Designing a nanobody against a bacterial DUF5655 protein

The target is a bacterial DUF5655 domain-containing protein, and the sequence used here may cover just one domain.

Target sequence: MLFDHLRDEVMRLDAGITQEVLKLYIAFKAETNFVDVVPQKSRLRLSLNMQFHELVDPKGIAKDVTNVGRWGNGDVEIGFSDLAQLPYIMGLIRQAFEKQMESALV

Starting nanobody sequence: QVQLVESGGGSVQPGESLRLSCQASGRSLDGFGMAWYRQAPGKQRELVARIMEGGDTNYGDSAWGRFTISRDNTRNTVYLQMTSLNVEDTAVYYCNGVAFDEDDLDIEEDYWGRGTQVTVSS

The two are predicted to dock like this:
Amino acid sequence: MLFDHLRDEVMRLDAGITQEVLKLYIAFKAETNFVDVVPQKSRLRLSLNMQFHELVDPKGIAKDVTNVGRWGNGDVEIGFSDLAQLPYIMGLIRQAFEKQMESALV
Amino acid sequence: QVQLVESGGGSVQPGESLRLSCQASGRSLDGFGMAWYRQAPGKQRELVARIMEGGDTNYGDSAWGRFTISRDNTRNTVYLQMTSLNVEDTAVYYCNGVAFDEDDLDIEEDYWGRGTQVTVSS
Repeated sequence: MLFDHLRDEVMRLDAGITQEVLKLYIAFKAETNFVDVVPQKSRLRLSLNMQFHELVDPKGIAKDVTNVGRWGNGDVEIGFSDLAQLPYIMGLIRQAFEKQMESALV
Repeated sequence: QVQLVESGGGSVQPGESLRLSCQASGRSLDGFGMAWYRQAPGKQRELVARIMEGGDTNYGDSAWGRFTISRDNTRNTVYLQMTSLNVEDTAVYYCNGVAFDEDDLDIEEDYWGRGTQVTVSS
């Protein structure tokens, strides 16, 4: 199941990460949510809690939602529909996690 | 169908505070992500603050540290407390609400108020 693979990888980023299951989405939290997951019919929709211009995304798979009225915390939206994408998507998620941890420490 | 009505705008001097309110009608704000955006003349609309259903908040760069978004679901209302206002905060402020369709999570429904003018001038 695609979500189970994603959850396992996200939880491996750091022992302090917690999961919060809400009515319509699942949140992964460090100081606050760094990625939110909405299960959709054909994909998992991810929202990364970071500014779009801070993201390094050489394959260009993330959508800039900075000034768009869309459901989600943060400015980065990613669709995840193929397990083969997981290693690359984890690289993007790690950026959101590390950005949040940088803000909390410094 | 949801209607969002902003209020609390007006003219103030630099350094003063204002509280904006956004009253929703037609549907409960349960399940909504709520936000304030602003648009100054000749500029693109920009995010001021977001508050998610779970209470997590996110602030635009210009608002961080000075503005606070909050929600009161019992009053079906979202607030923006603005402090230390300056002339660059002059804009029309828009309330935004986004929810997923009750029958299809693939469909987002977004709602916008007509805006409330905030003018900061000396």

The site on the target combines strand residues, including Lys29, Val38 and Arg45, with loops that carry Leu22 to Tyr25, Gln40, Lys41 and Asn67 to Asp75. Both chains are numbered sequentially, without an antibody numbering scheme. Every structure and binding outcome described here is computed rather than measured. Each mutant is made from the best design so far, called the baseline, and is compared with it.

1. The mutant Gly33→Arg/Gly54→Asp is predicted to be strongly affinity-enhancing. The starting nanobody has no reliable bound position, whereas this one does. In CDR1, Arg33 hydrogen-bonds to the backbone of target Arg70 and lies against target Trp71 and Gly72. In CDR2, Asp54 forms a salt bridge with target Lys29, despite the nearby negative charge of target Glu20. Their contributions cannot be separated, and both enter the baseline.

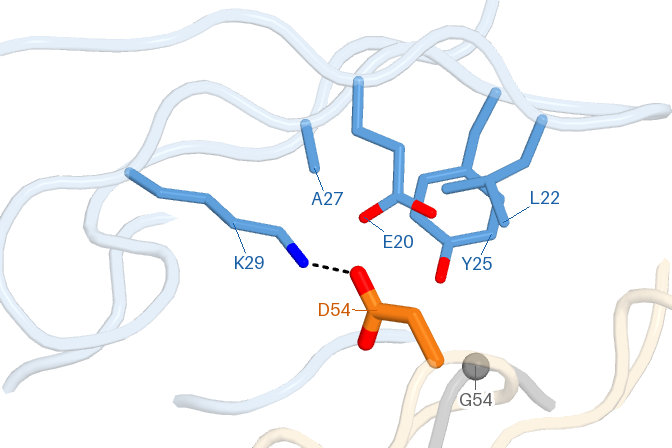
Gly54→Asp near target Glu20 and Lys29, with the old residue in gray, the new side chain in orange and target residues in blue. Here and below, any dashes link polar atoms that lie close in one sampled model; the text counts only contacts that most of the models share.

2. Introducing Val98→Ala into CDR3 increases predicted affinity. Valine touches target Arg70 and Trp71, while alanine touches only Trp71. However, binder Arg33 and Tyr37 gain contacts with target Gly69, and binder Glu108 reaches target Trp71. The smaller side chain probably lets this target loop settle closer to the nanobody. Ala98 is carried forward.

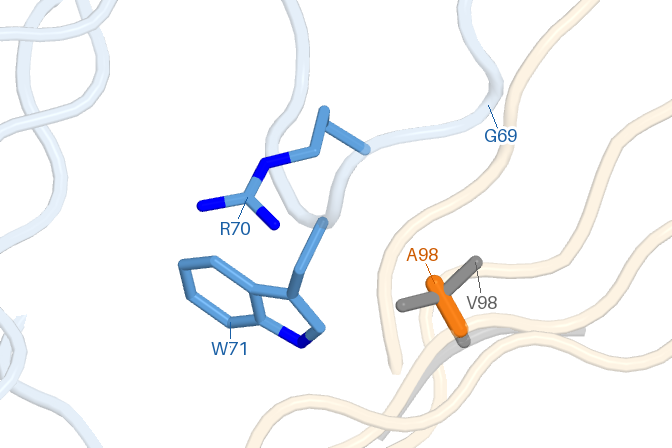
Val98→Ala beside target Gly69, Arg70 and Trp71.

3. With Arg50→Val, predicted binding goes down sharply. In CDR2, Arg50 rests against target Asn73 and Gly74, hydrogen-bonds to the latter's backbone and forms a salt bridge with target Asp75. Valine has neither the reach nor the charge for this, which may explain why no convincing complex emerges. The baseline keeps Arg50.

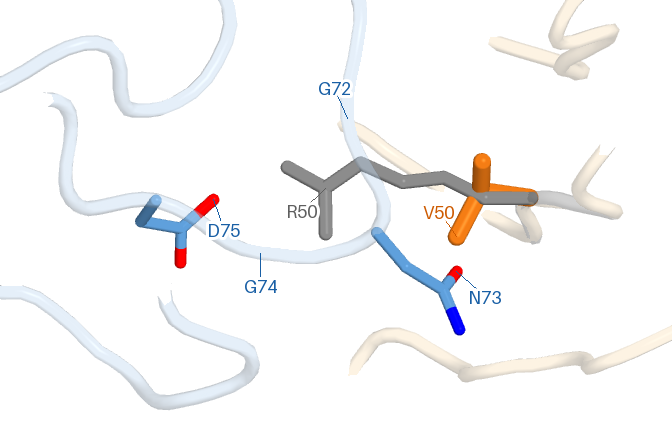
Arg50→Val, overlaid on the baseline pose, near target Asn73, Gly74 and Asp75.

4. Carrying Arg33→Met/Phe100→Ala, the binder is expected to bind far worse than the baseline. Met33 still touches target Trp71 but cannot donate arginine's hydrogen bonds to the backbone of target Gly69 and Arg70. In CDR3, Phe100 fits against target Val38, Arg45 and Trp71, whereas alanine only grazes the surface. Either loss could matter, and neither substitution is kept.

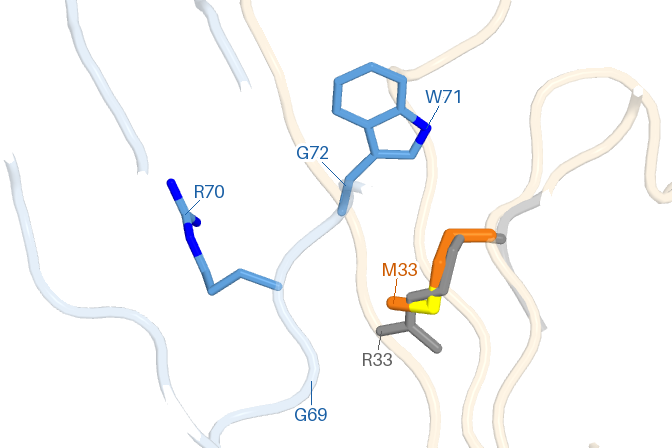
Arg33→Met beside target Gly69 to Gly72.

5. The mutant Met52→Leu/Phe100→Asn is computed to be affinity-reducing. In CDR2, Leu52 preserves methionine's packing against target Tyr25, Trp71, Gly72 and Asn73. The small, polar Asn100 makes only glancing contact where the phenyl ring sat snugly. That points to position 100, although the pair does not isolate it. The baseline stands.

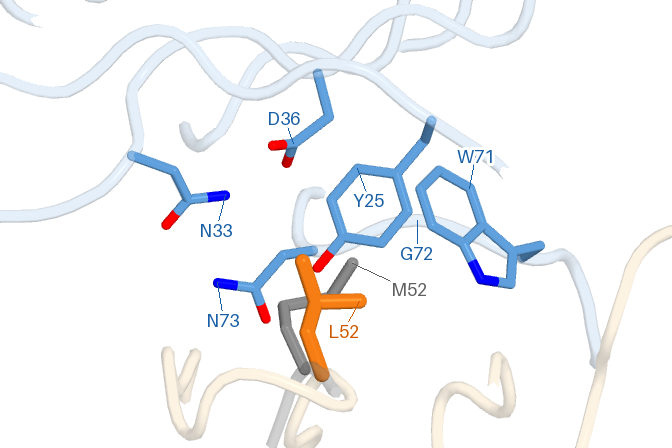
Met52→Leu among target Tyr25, Trp71, Gly72 and Asn73.

6. Introducing Met52→Trp/Phe100→Glu greatly decreases predicted affinity. The mutant cannot be placed reliably, so only the old contacts offer clues. Tryptophan may be too bulky for methionine's place by target Tyr25 and Trp71, and glutamate would bring a charge toward nonpolar target Val38. Both are dropped.

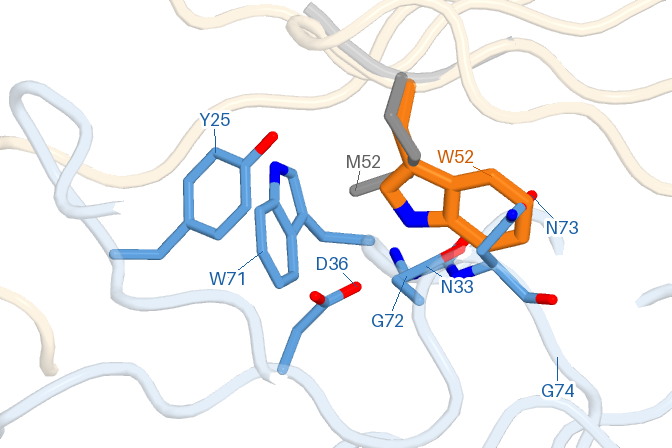
Met52→Trp, overlaid on the baseline pose, near target Tyr25, Trp71 and Asn73.

7. With Arg33→Trp, modelled binding falls steeply, and no dependable bound structure remains. This single substitution shows that position 33 matters in its own right. A rigid indole probably cannot follow the target backbone at Gly69 and Arg70 as flexible arginine does with its hydrogen-bond donors. Arg33 stays.

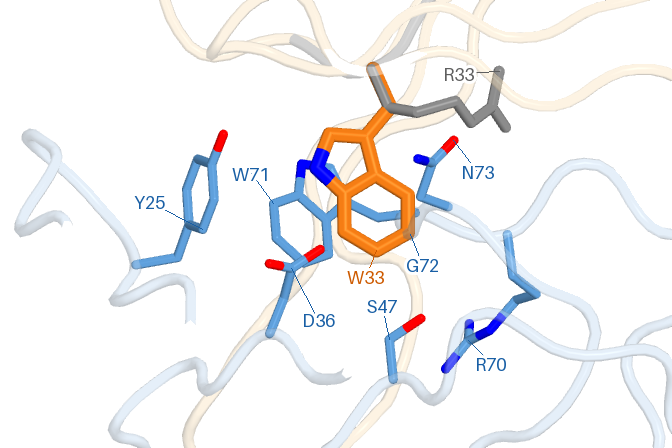
Arg33→Trp, overlaid on the baseline pose, near target Arg70, Trp71 and Gly72.

8. Carrying Phe100→Leu/Asp104→Thr, the binder is predicted to bind worse than the baseline. Leu100 retains contact with target Val38 and Trp71 but not target Arg45. Farther along CDR3, Thr104 gives up aspartate's salt bridge with target Lys41. Reduced packing, the missing charge pair or both may be responsible, and the mutant is set aside.

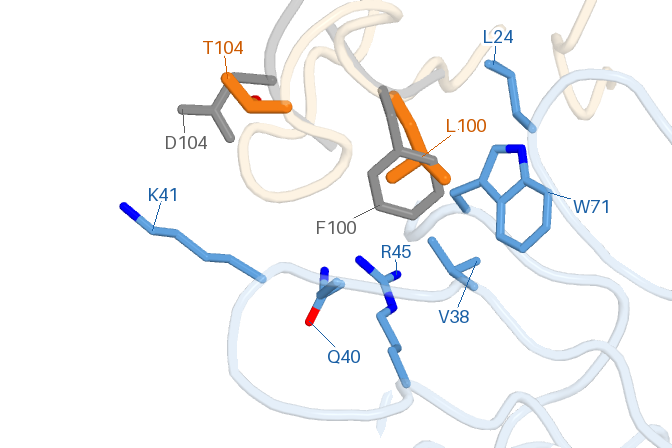
Phe100→Leu/Asp104→Thr with target Val38, Lys41, Arg45 and Trp71.

9. The mutant Asn58→Thr is predicted to be roughly affinity-neutral. Both side chains hydrogen-bond from CDR2 to target Asn49, and threonine replaces packing against target Asn73 with hydrogen bonds to it. Extra hydrogen bonds need not help, since polar groups must shed water to form them. The baseline retains Asn58.

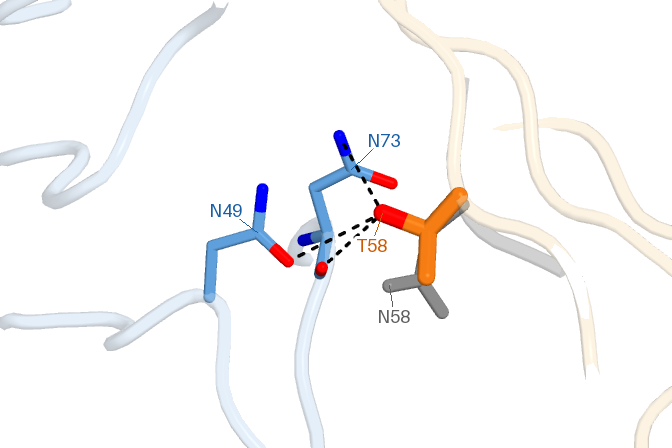
Asn58→Thr beside target Asn49 and Asn73.

10. Introducing Arg50→Lys/Glu53→Lys into CDR2 severely lowers computed affinity and leaves the bound position uncertain. Lys50 keeps the positive charge but may not bridge target Gly74 and Asp75 as arginine's broad tip does. Lys53 reverses the charge of a residue that touches target Leu22, so the cause is ambiguous. Neither is retained.

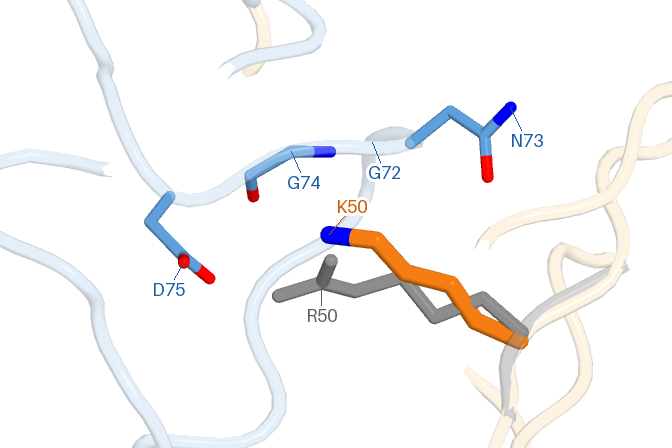
Arg50→Lys, overlaid on the baseline pose, near target Gly74 and Asp75.

11. With Phe100→Met/Asp106→Leu, predicted binding drops a long way, and the model finds no trustworthy complex. The pair removes the aromatic ring together with a CDR3 aspartate that lies against target Lys41 and hydrogen-bonds to its backbone. Nonpolar leucine plausibly suits that polar spot poorly. The baseline is unchanged.

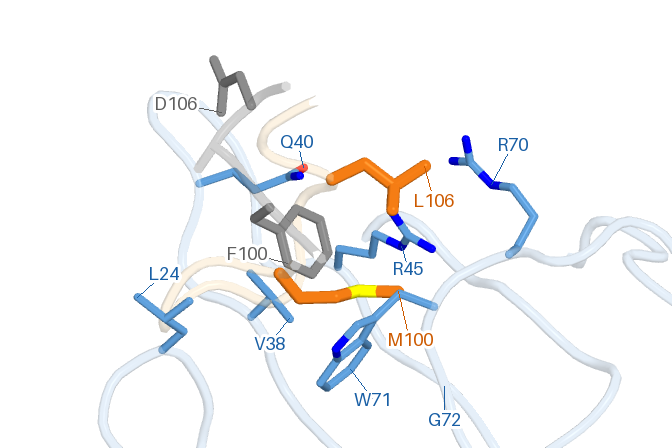
Phe100→Met/Asp106→Leu, overlaid on the baseline pose, near target Val38, Gln40, Arg45 and Trp71.

12. Carrying Gly31→Ala/Asp54→Glu, the binder is expected to bind much like the baseline. In CDR1, Ala31 loses glycine's backbone hydrogen bond to target Trp71. The longer Glu54 keeps the salt bridge with target Lys29 and adds contacts with target Leu22 and Tyr25, while binder Glu53 engages target Tyr25 and Trp71. Gains and losses may cancel, and neither substitution is adopted.

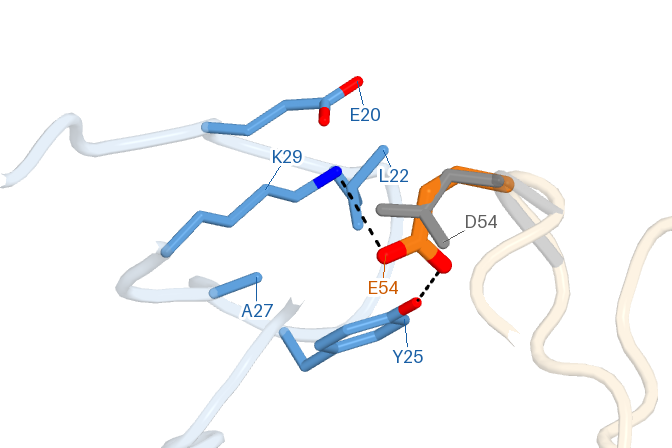
Asp54→Glu among target Glu20, Leu22, Tyr25 and Lys29.

13. The mutant Asp54→Ile/Leu105→Phe is modelled as affinity-reducing. Ile54 trades the salt bridge with target Lys29 for nonpolar contact with target Leu22. In CDR3, Leu105 nestles against target Leu24, Val38 and Pro39, but phenylalanine keeps only Leu24 of these. Both sites appear to fit less well, so the baseline stands.

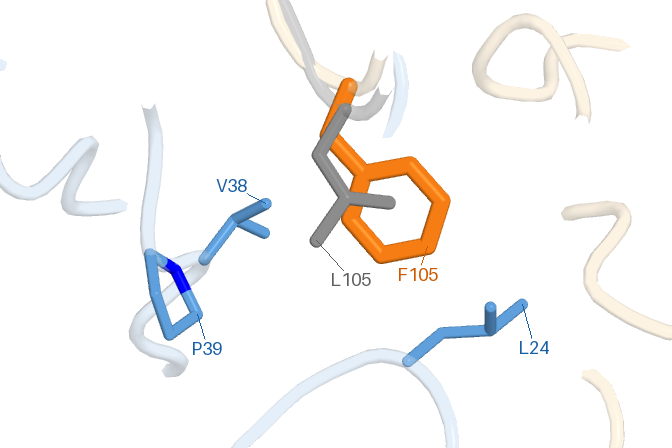
Leu105→Phe beside target Leu24, Val38 and Pro39.

14. Introducing Thr57→Ile/Leu105→Arg leaves predicted affinity about the same. In CDR2, position 57 loses its backbone hydrogen bond to target Asn73. Arg105 still lies against target Leu24 and Val38 and adds a hydrogen bond to the backbone of target Lys23. Its aliphatic stem seems able to stand in for leucine. The pair is not carried forward.

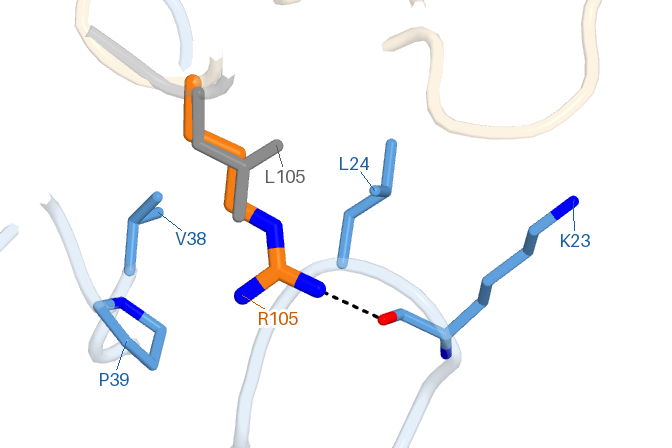
Leu105→Arg beside target Lys23, Leu24 and Val38.

15. With Gly31→Leu/Ala99→Gly, predicted binding goes up sharply. Leu31 exchanges the backbone hydrogen bond to target Trp71 for packing against target Lys23 and Leu24, which Ala31 does not achieve. In CDR3, position 99 only brushes target Trp71 before and after. Binder Glu53 again gains contact with target Tyr25 and a hydrogen bond to target Trp71. Leucine's reach is a plausible cause, but glycine may also help CDR3 adjust. Both join the baseline.

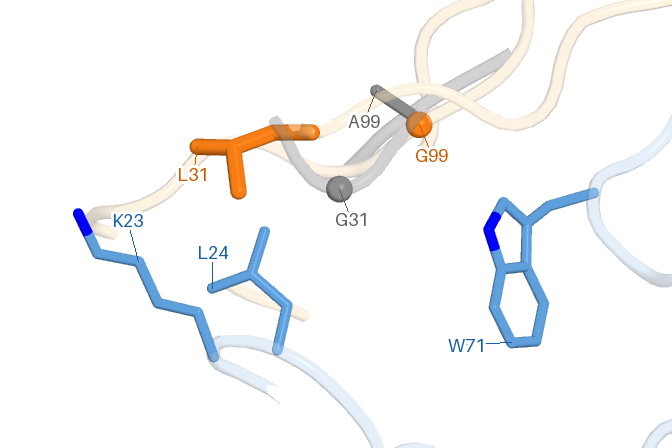
Gly31→Leu/Ala99→Gly with target Lys23, Leu24 and Trp71.

16. Carrying Glu102→Asp/Asp106→Asn in CDR3, the binder is computed to bind far worse than the baseline. Local contacts explain little: Glu102 hardly meets the target anyway, and Asn106 keeps aspartate's contacts with target Lys41. The effect may be indirect, since binder Asp104 loses its salt bridge, and hydrogen bonds from binder Arg33 to target Gly69 and binder Glu53 to target Trp71 disappear. Both substitutions are dropped.

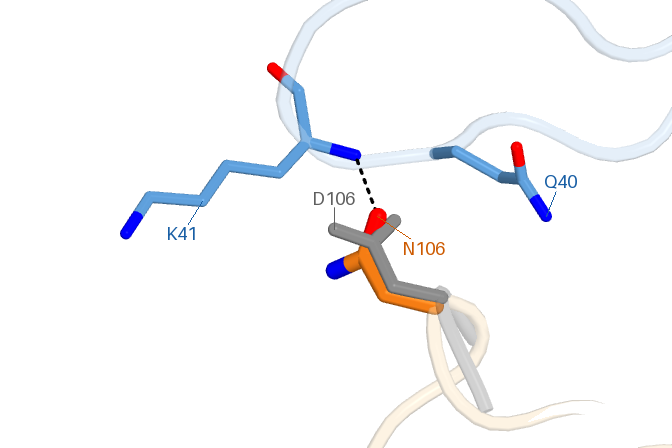
Asp106→Asn beside target Gln40 and Lys41.

17. The mutant Thr57→Ala/Ala98→Val is predicted to be affinity-reducing. Position 57 skims target Asn73 either way. Restored Val98 touches target Arg70 again, while binder Arg33 loses its hydrogen bond to target Gly69 and binder Glu108 its packing against target Trp71. This mirrors mutant 2 and supports the idea that valine crowds the loop. The baseline is unchanged.

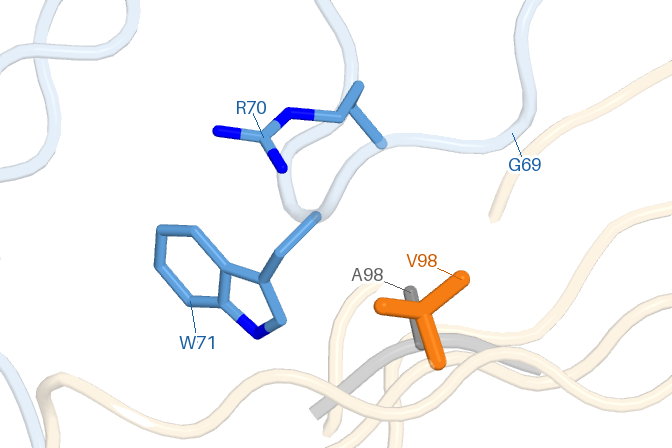
Ala98→Val beside target Gly69, Arg70 and Trp71.

18. Introducing Arg33→Lys/Glu102→Asp greatly decreases modelled affinity. In this baseline, Arg33 hydrogen-bonds to the target backbone at Gly69, Arg70 and Gly72, while lysine keeps only the Arg70 bond. Charge alone may therefore be insufficient. However, Asp102, which makes no steady contact, also appears in mutant 16 and could share the blame. Neither is kept.

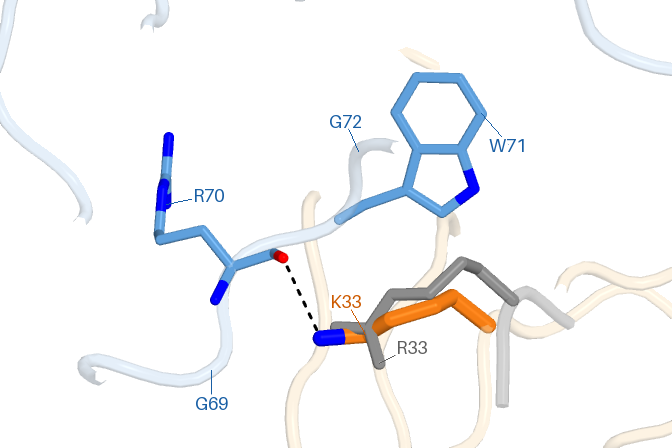
Arg33→Lys beside target Gly69 to Gly72.

19. With Leu105→Trp, predicted binding goes down. Trp105 retains packing against target Leu24 and Pro39 and the backbone hydrogen bond to target Gln40, but loses target Val38. Phenylalanine loses that contact too, whereas arginine keeps it, suggesting that rigid rings fit this patch poorly. Leu105 stays.

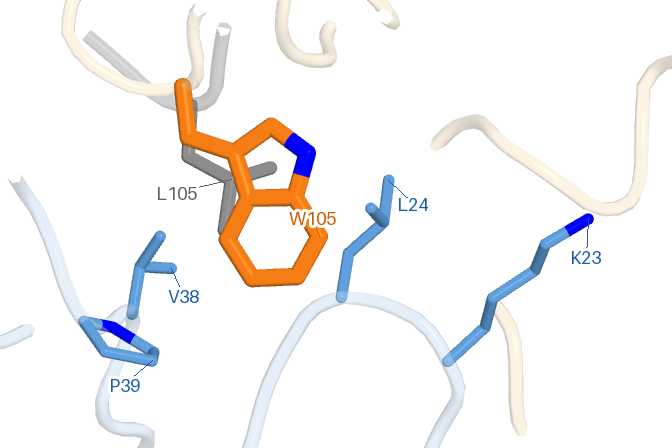
Leu105→Trp beside target Leu24, Val38 and Pro39.

The best design overall is mutant 15, which carries Gly31→Leu/Gly33→Arg/Gly54→Asp/Val98→Ala/Ala99→Gly. Its interface is modelled with confidence, and it is predicted to bind far better than the starting nanobody.

Final sequence: QVQLVESGGGSVQPGESLRLSCQASGRSLDLFRMAWYRQAPGKQRELVARIMEDGDTNYGDSAWGRFTISRDNTRNTVYLQMTSLNVEDTAVYYCNGAGFDEDDLDIEEDYWGRGTQVTVSS

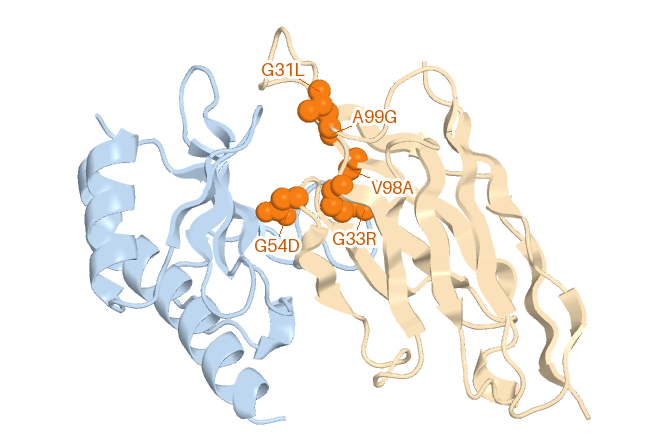
The final complex, with the target in pale blue, the binder in pale orange and side chains that differ from the start as orange spheres.

The predictions favor a binder that grips the target loop from Gly69 to Asp75 with arginines. Binder Arg33 hydrogen-bonds along that loop's backbone, and binder Arg50 pairs with target Asp75. Around target Trp71, they favor a small residue at binder position 98, phenylalanine at 100 and a flexible nonpolar side chain such as methionine at 52. Binder Glu108 forms salt bridges with target Arg45 and Arg70 nearby, although no mutant tests it.

Near target Leu24, the preferred binder has Leu31, tested only together with Gly99, and an aliphatic chain at 105 that also reaches target Val38. Acidic residues face the target's lysines, with binder Asp54 and Asp56 at Lys29 and binder Asp104 and Asp106 at Lys41. Binder positions 57 and 58 appear more tolerant.

The predictions argue against replacing either arginine, restoring valine at 98 or placing an aromatic ring at 105. Every mutant that removes Phe100, shortens Glu102 or neutralizes Asp54, Asp104 or Asp106 is also predicted to bind worse, though that evidence comes entirely from paired substitutions.